# Notebook: a minibinder against VapC

The target is the bacterial ribonuclease VapC.

Target sequence: MRARVVLADTGPLYAAVDPDDQYHARARAELDLLARQEIGVAVAYPTFAEAYTLVLYRLGSRRAVRFGQELLAGAALLNPSLQDYRQALARLGAHADLPMSLFDAVASVLAERLHLEVWTYDEHFRVLGTPLWRPREK

Starting binder sequence: EFDFYRYFFNSGVIDANIDLIFESLNDDDDEDVNIKFLESIIEMYEDVIEELEEEGDYEAAKFFQKALNKLKEKLPEYLKERKRRRRRRR

Structure prediction before any mutation:
Amino acid sequence: MRARVVLADTGPLYAAVDPDDQYHARARAELDLLARQEIGVAVAYPTFAEAYTLVLYRLGSRRAVRFGQELLAGAALLNPSLQDYRQALARLGAHADLPMSLFDAVASVLAERLHLEVWTYDEHFRVLGTPLWRPREK
Amino acid sequence: EFDFYRYFFNSGVIDANIDLIFESLNDDDDEDVNIKFLESIIEMYEDVIEELEEEGDYEAAKFFQKALNKLKEKLPEYLKERKRRRRRRR
Repeated sequence: MRARVVLADTGPLYAAVDPDDQYHARARAELDLLARQEIGVAVAYPTFAEAYTLVLYRLGSRRAVRFGQELLAGAALLNPSLQDYRQALARLGAHADLPMSLFDAVASVLAERLHLEVWTYDEHFRVLGTPLWRPREK
Repeated sequence: EFDFYRYFFNSGVIDANIDLIFESLNDDDDEDVNIKFLESIIEMYEDVIEELEEEGDYEAAKFFQKALNKLKEKLPEYLKERKRRRRRRR
């Protein structure tokens, strides 16, 4: 069987590289847990772009380039299809009263299609019904 | 400093990640879009490997080389399967 892979959201990825982020220690511990359990990490292309941009603006270009290089080499980069974007927009329309981003909606659609759990600190994924990865002992 | 590759390059994870990249490519997308995406990933891996070798981090470069080799191994099979599907749809 293929090893487990989680779909990472911007929150944990950014927190892992910013020591001042409120979730820094949590994100680092969760990376350790993923590694010990041999769970892979995937990232959707729009999430990668969002996370890179956040690192760029808050931590500077040297840190952002290194972050991007390491993430692309270490994680599976996934390119959502046109149909994934259409479904994401439909879900956003169904929840128009909530401030959900296209990034969240696309990640949710992609996770459903590929049977992945999402690694996130954002409660909007619960509203979308997306399975979330939770740290567990084996 | 952080070190994402150390968290992801252990036994089996490389294969699963590369397999997932190919599984994520939807047949509804234009073939050229999918090929350009895969080629961009190859270029990114090559760039990272080159930088690590220039920095003298040959162990890290070796891990990324394994991922690159797997991707290049699967690419021809993906292209053959796509061509067979397009012929059947005509």

Every structure and every effect on binding below is computed, a judgement drawn from how a prediction model rated the interface, and none of it was measured.

## Helices 2 and 3 over the target's 76–79 strand

The first candidate changed the starting design, the first parent, at two binder positions. I21A shortened a helix 2 side chain that had rested on the target's Ala76, and F37Y added a hydroxyl to a helix 3 ring lying against the target's Leu77 and Asn79. Predicted affinity fell sharply, and the parent stayed. The model gave no reliable placement for either new residue, so there are no new contacts to read. Alanine fills less space and tyrosine is more polar, and either could have hurt a greasy contact; the pair cannot say which did.

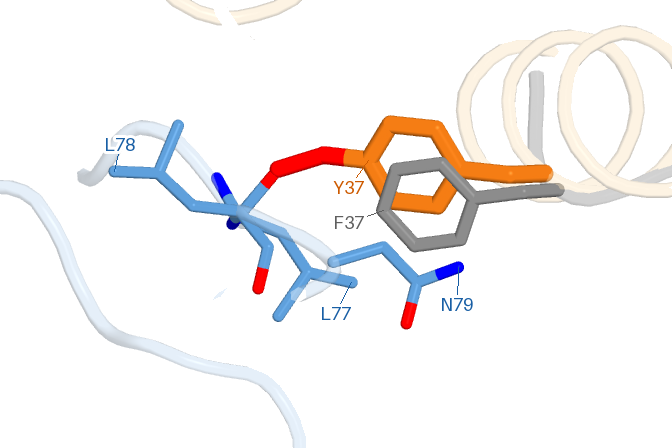
Close-up of F37Y with the target's Leu77, Leu78 and Asn79; the old side chain is gray, the new one orange and the target's residues blue. These views use one predicted model apiece and draw its polar contacts as dashes; the discussion ignores those that don't recur across predictions.

The next candidate paired two neighboring helix 2 swaps, L20M and I21F. Leu20 had sat among the target's Val5, Leu78, Leu114 and Leu116, and Ile21 again on Ala76. The double swap was a poorer predicted binder, and the parent was kept. Its pose was too uncertain to show what the new side chains touched. Phenylalanine is bulkier than isoleucine and may have crowded this spot, though L20M could share the blame.

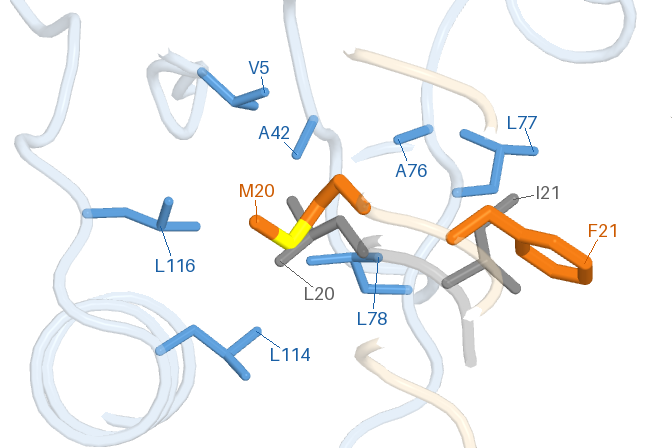
Close-up of L20M and I21F with the target's Val5, Ala42, Ala76, Leu77, Leu78, Leu114 and Leu116.

I21P then tested position 21 alone, replacing the same isoleucine on the target's Ala76 with proline. Computed binding went down by a large margin, and the parent did not change. Again the model did not settle on a pose. Proline tends to break helices, and position 21 lies within helix 2, so a disturbed helix is the likely reason.

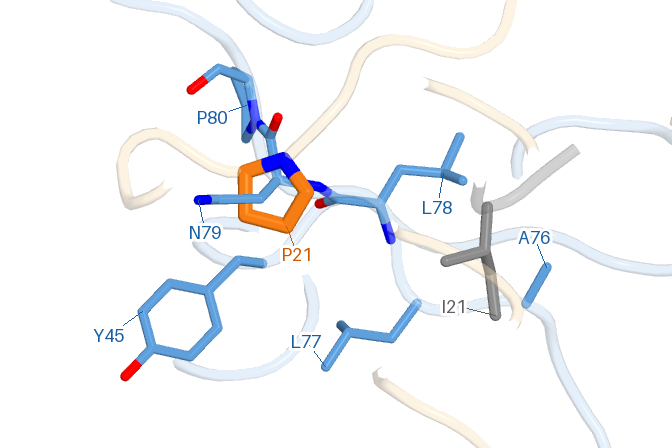
Close-up of I21P, the variant laid onto the earlier design's pose, with the target's Tyr45, Ala76, Leu77, Leu78, Asn79 and Pro80.

E51V moved farther along helix 3, to a glutamate only grazing the target's Gln69. Predicted affinity was essentially unchanged, and the swap was not carried forward. Val51 also made only slight contact with Gln69. Elsewhere, the binder's Asn10 exchanged a hydrogen bond to the backbone of the target's Ala35 for one to Glu38. With so little contact before or after, position 51 probably matters little to the interface.

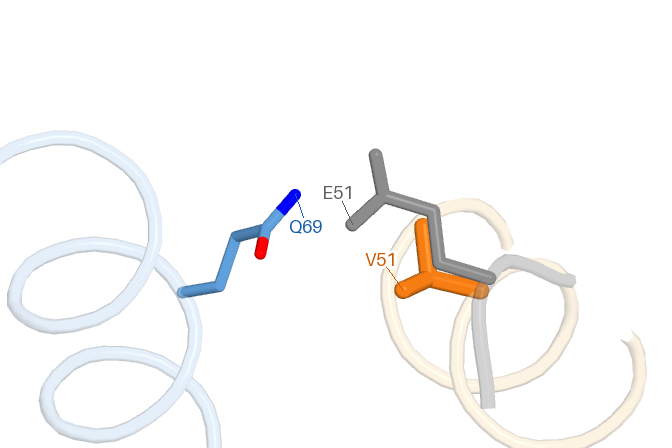
Close-up of E51V with the target's Gln69.

Another pair joined D29E, in the loop after helix 2, to F37D on helix 3. Asp29 had only brushed the target's Leu82, while Phe37 lay against Leu77 and Asn79. The candidate showed a predicted loss, so the parent remained. Neither new residue could be placed with confidence. Aspartate puts a negative charge where an aromatic ring had met the target's leucine, a plausible cause, but D29E came along with it.

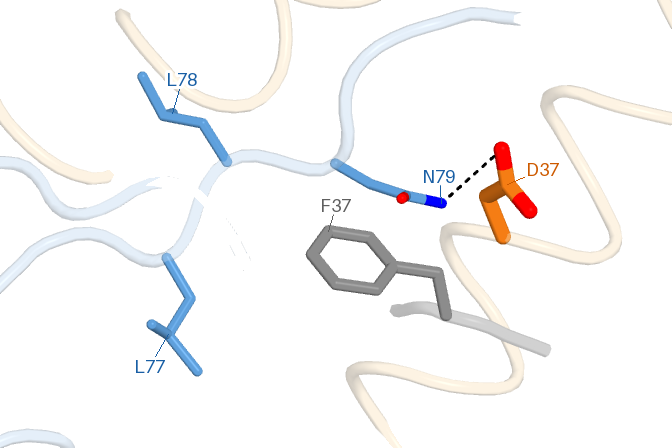
Close-up of F37D with the target's Leu77, Leu78 and Asn79.

D19F changed a helix 2 aspartate that had made no lasting contact with the target. The result was a poorer predicted binder, and Asp19 was retained. No trustworthy pose emerged, and the old residue's lack of contacts leaves the loss unexplained.

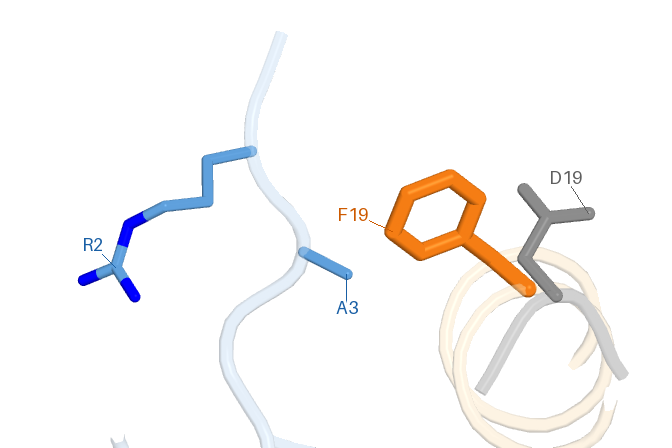
Close-up of D19F with the target's Arg2 and Ala3.

## Helix 1 and the facing end of helix 3

The next candidate combined Y7F on helix 1 with Y45K on helix 3. Tyr7 had lain against the target's Leu31 and Asp32, and Tyr45 against Ala73. Computed binding went up, and both swaps passed into a new parent. Phe7 now met the target's Leu31, Leu34, Ala35 and Val41, while Lys45's side chain hydrogen-bonded to the backbone of Leu72 and Ala73. Losing a hydroxyl probably suited Phe7's greasy surroundings, but the gain belongs to the pair.

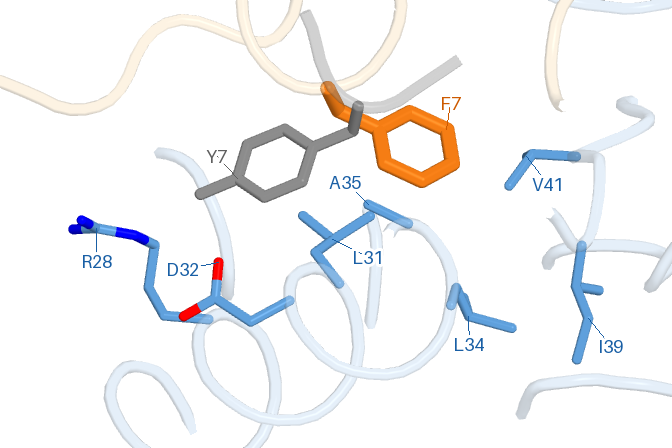
Close-up of Y7F with the target's Arg28, Leu31, Asp32, Leu34, Ala35, Ile39 and Val41.

F4L followed, also on helix 1. Phe4 had touched the target's Leu13, Ala16, Val17, Leu31, Phe67 and Glu70, with its backbone hydrogen-bonded to Glu70. This single swap brought a large predicted gain, and Leu4 joined the parent. Leucine kept the backbone hydrogen bond and its contacts with Val17, Phe67 and Glu70, but let go of Leu13, Ala16 and Leu31. Fewer contacts do not explain a gain; a smaller, still greasy side chain may simply fit this site with less crowding.

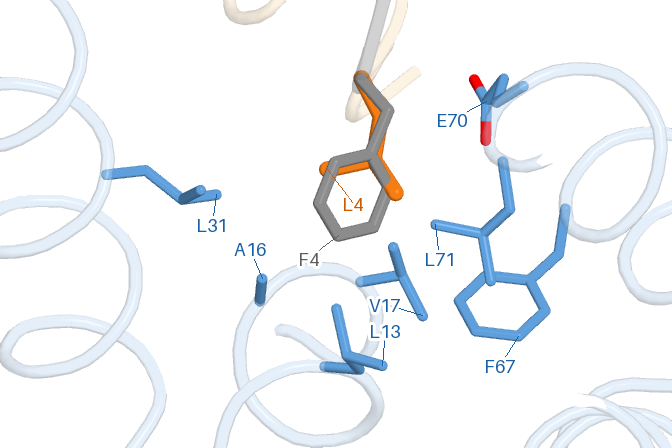
Close-up of F4L with the target's Leu13, Ala16, Val17, Leu31, Phe67, Glu70 and Leu71.

## The end of helix 2, near the target's Arg113

S24N and D27Q were tried together. Ser24, on helix 2, had made a backbone hydrogen bond to the target's Arg113 and lain against Leu114; Asp27, in the following loop, had hydrogen-bonded to Ser81. Predicted affinity decreased, and the parent was kept. Asn24 bonded to Arg113 through its side chain and touched Leu78 and Leu114, while Gln27 only skimmed Arg113 and Leu114. Trading aspartate for neutral glutamine removed a negative charge near a positive arginine, a possible cause that this pair cannot isolate.

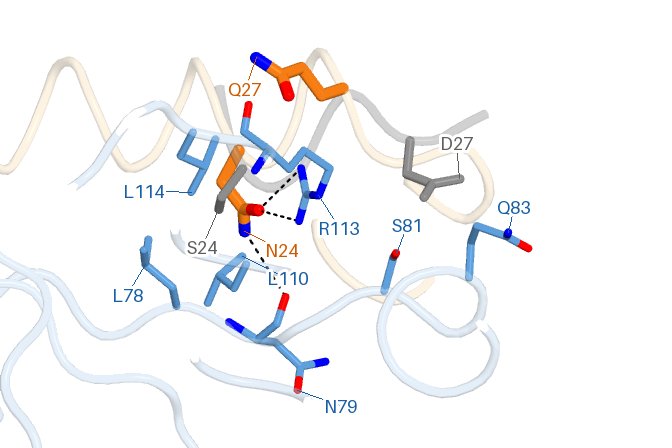
Close-up of S24N and D27Q with the target's Leu78, Asn79, Ser81, Gln83, Leu110, Arg113 and Leu114.

I21V returned to helix 2 as a lone swap at the isoleucine covering the target's Ala76. It was a poorer predicted binder, so Ile21 stayed in the parent. Val21 still reached Ala76, but Tyr5, on helix 1, no longer touched the target's Ala73. Valine is slightly smaller, which may leave the contact less well filled.

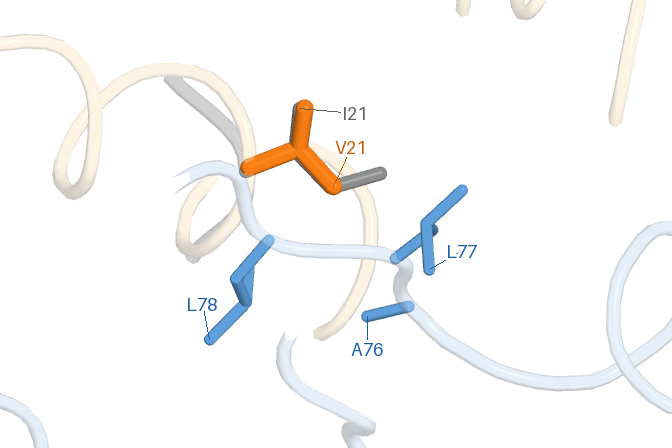
Close-up of I21V with the target's Ala76, Leu77 and Leu78.

## Polar and greasy positions across helices 1 to 3

K45M removed the helix 3 lysine whose side chain had hydrogen-bonded to the backbone of the target's Leu72. Predicted affinity fell heavily, and Lys45 was kept. Met45 merely grazed Leu72 and Ala73. Methionine is uncharged and poorly suited to hydrogen bonding, so the lost bond is the likely reason.

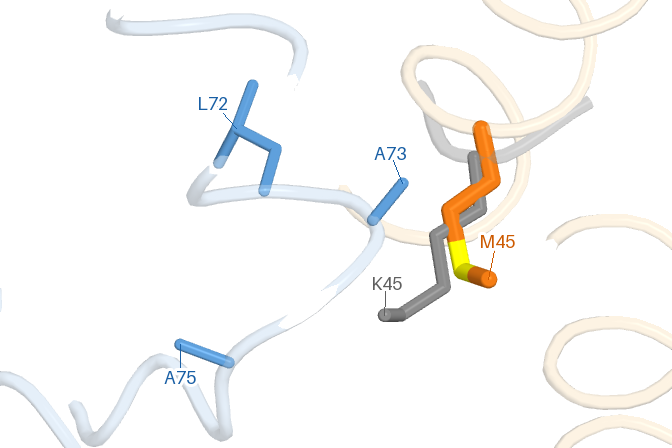
Close-up of K45M with the target's Leu72, Ala73 and Ala75.

Four swaps came next as one candidate: L4H and F7H on helix 1, S11Y on helix 2 and E51T on helix 3. In the parent, Leu4 had met the target's Val17, Phe67 and Glu70, Phe7 had met Leu31, Ser11 had met Ala35, and Glu51 had barely reached Gln69. The outcome was a large predicted loss, and none was adopted. His4 kept only Val17 and shifted its backbone hydrogen bond from Glu70 to Arg28; His7 still lay on Leu31, Tyr11 had no stable contact, and Thr51 remained marginal. Histidine is more polar than leucine or phenylalanine and may suit this greasy patch less well, but four changes arrived at once.

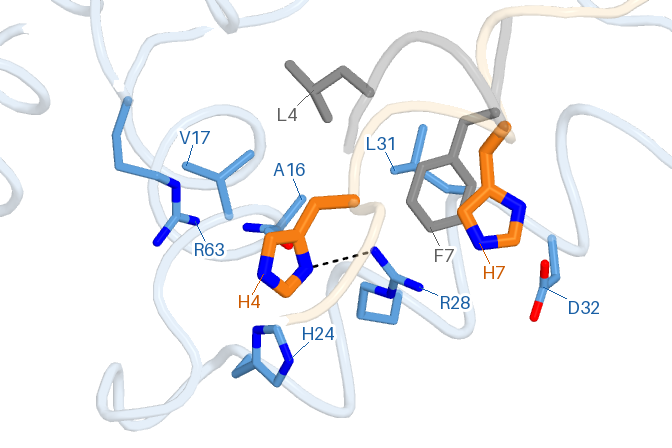
Close-up of L4H and F7H, the old binder laid onto the new pose, with the target's Ala16, Val17, His24, Arg28, Leu31, Asp32 and Arg63.

N17Q and I21V formed a helix 2 pair. Asn17 had hydrogen-bonded through its side chain to the backbone of the target's Gly74 and touched Ala76, which Ile21 also covered. Computed binding held steady, and the parent was left as it was. Gln17 bonded to the backbone of both Val41 and Gly74 and touched Gly40 and Ala76; Val21 met Ala76 and Leu78. The longer glutamine may have offset the smaller valine, though N17Q was never tested alone.

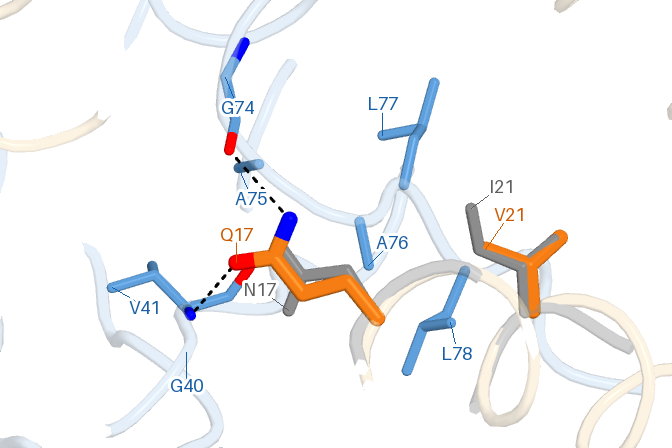
Close-up of N17Q and I21V with the target's Gly40, Val41, Gly74, Ala75, Ala76, Leu77 and Leu78.

G12K, at a helix 2 glycine without a steady contact, was joined to D27Q, which replaced the loop aspartate hydrogen-bonded to the target's Ser81. This candidate gave a predicted loss and was set aside. Lys12 formed a salt bridge with the target's Glu38, and Gln27 lay against Arg113. That new charge pair evidently did not secure a gain; losing Asp27's negative charge near Arg113 may have counted against the pair.

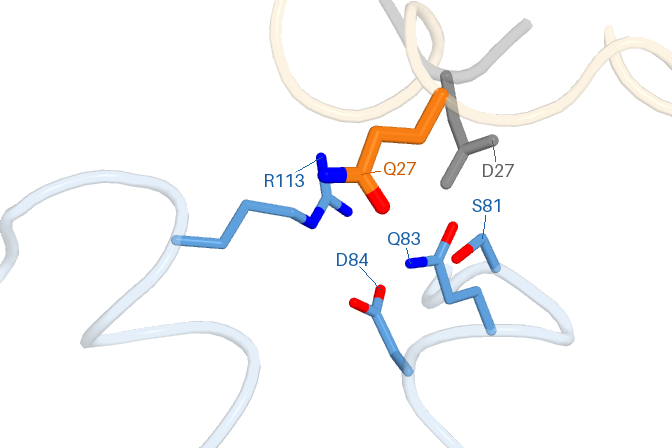
Close-up of D27Q with the target's Ser81, Gln83, Asp84 and Arg113.

## The loops and the core of helix 3

Another group of four held D3K, F9M and D30E, all in loops, and I41L on helix 3. Asp3 had sat near the target's Glu70, a like charge; Phe9 and Asp30 had no steady contact; Ile41 lay on Leu77. Predicted affinity increased, and all four swaps entered the parent. Glu30 now touched the target's Ser81 and Leu82 and hydrogen-bonded through its side chain to Leu82's backbone. Lys3 only grazed Glu70, Met9 still lacked a steady contact, and Leu41 kept Leu77. Relief of the like charges and Glu30's new contacts are both plausible reasons, but the credit cannot be divided.

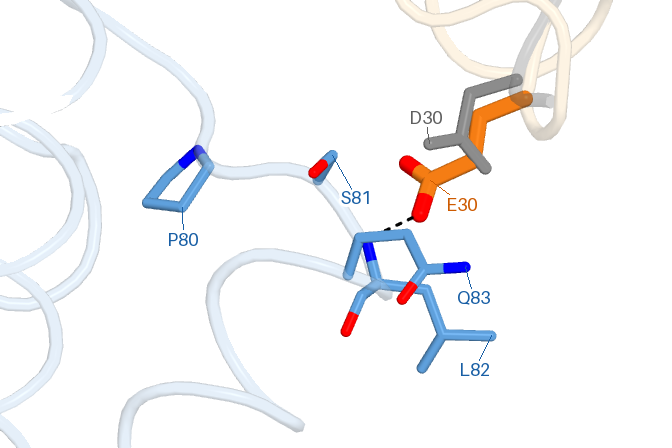
Close-up of D30E with the target's Pro80, Ser81, Leu82 and Gln83.

S24N and D27Q were then retried together on this newer parent, where Ser24 still made its backbone hydrogen bond to the target's Arg113 and touched Leu114, but Asp27 only skimmed Ser81 and Gln83. The pair was again a poorer predicted binder, and the parent stood. Asn24 hydrogen-bonded to Arg113 and to the backbone of Asn79, and Gln27 also bonded to Arg113, yet Glu30 lost its contacts with Ser81 and Leu82. The missing negative charge at position 27 remains a possible reason.

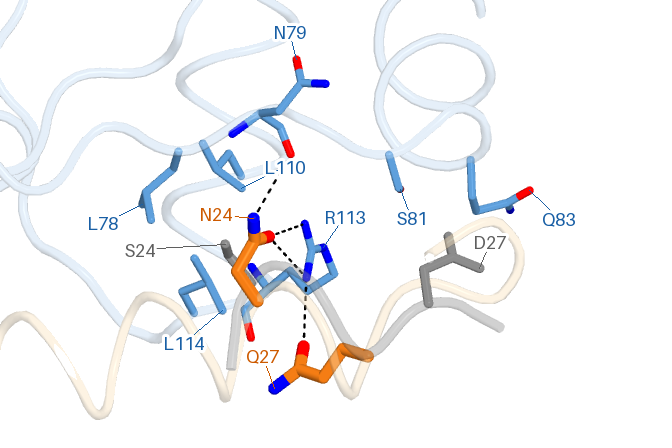
Close-up of S24N and D27Q on the newer parent, with the target's Leu78, Asn79, Ser81, Gln83, Leu110, Arg113 and Leu114.

L4P on helix 1 came with G12F, N17T and L25T on helix 2. Leu4 had held the target's Leu31, Phe67 and Glu70, with a backbone hydrogen bond to Glu70; Asn17 had touched Ala76, while Gly12 and Leu25 had been marginal. Computed binding dropped severely, and the parent was retained. The pose was too unsure to supply new contacts. Proline in helix 1 is a likely source of trouble, but the other three swaps could have contributed.

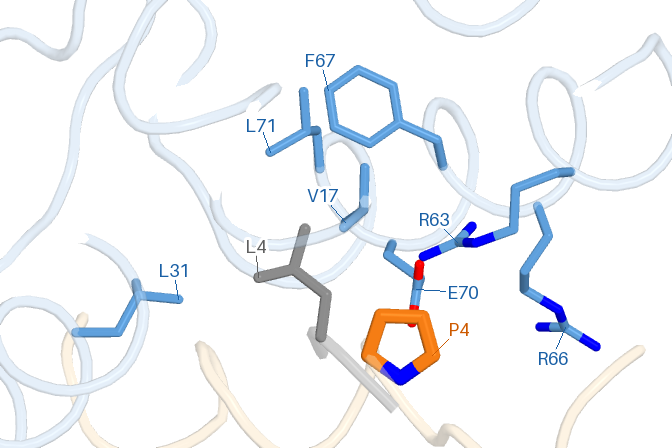
Close-up of L4P, the variant laid onto the earlier design's pose, with the target's Val17, Leu31, Arg63, Arg66, Phe67, Glu70 and Leu71.

## The final design

The overall best was the parent carrying Y7F, Y45K, F4L, D3K, F9M, D30E and I41L. It is a far better predicted binder than the starting design.

Final binder sequence: EFKLYRFFMNSGVIDANIDLIFESLNDDDEEDVNIKFLESLIEMKEDVIEELEEEGDYEAAKFFQKALNKLKEKLPEYLKERKRRRRRRR

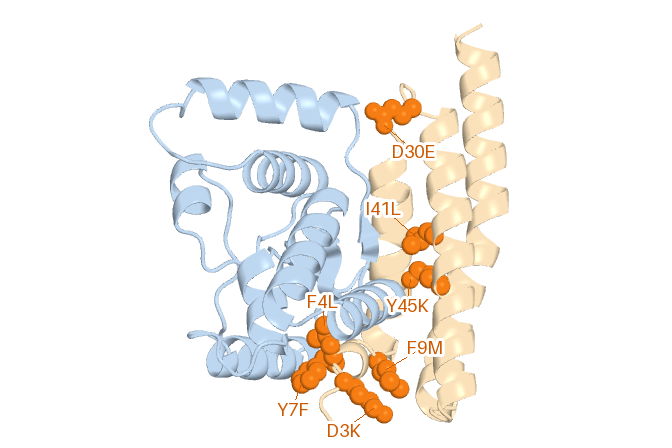
The whole final complex, with the target pale blue, the binder pale orange and the side chains that differ from the start shown as orange spheres.

## What this target wants from a binder

On helix 1, the predictions favor a compact, greasy side chain at position 4, facing the target's Leu31, Phe67 and Glu70. Leucine beat phenylalanine on its own; histidine and proline appeared only in losing groups. Phenylalanine at position 7 suits the surface around Leu31, though its gain was shared with Y45K.

On helix 2, isoleucine at position 21 is favored over the target's Ala76. Proline and valine each lost when tested alone, while valine with N17Q broke even, so a nearby change may compensate. On helix 3, phenylalanine at 37 looks preferable to tyrosine or aspartate beside Leu77, although both were tested only in pairs. Lysine at 45 has firmer support: it hydrogen-bonds to Leu72's backbone, and methionine alone cost a great deal.

Near Ser81 and Arg113, the predictions favor keeping aspartate at 27, since glutamine lost in every pairing, but it was never tried alone. Glutamate at 30 can reach Leu82, and lysine at 3 avoids a like charge near Glu70; both remain tentative because they arrived together. Things to avoid are proline within the contacting helices, polar replacements in the greasy patches, and the assumption that a new hydrogen bond or salt bridge must improve predicted binding.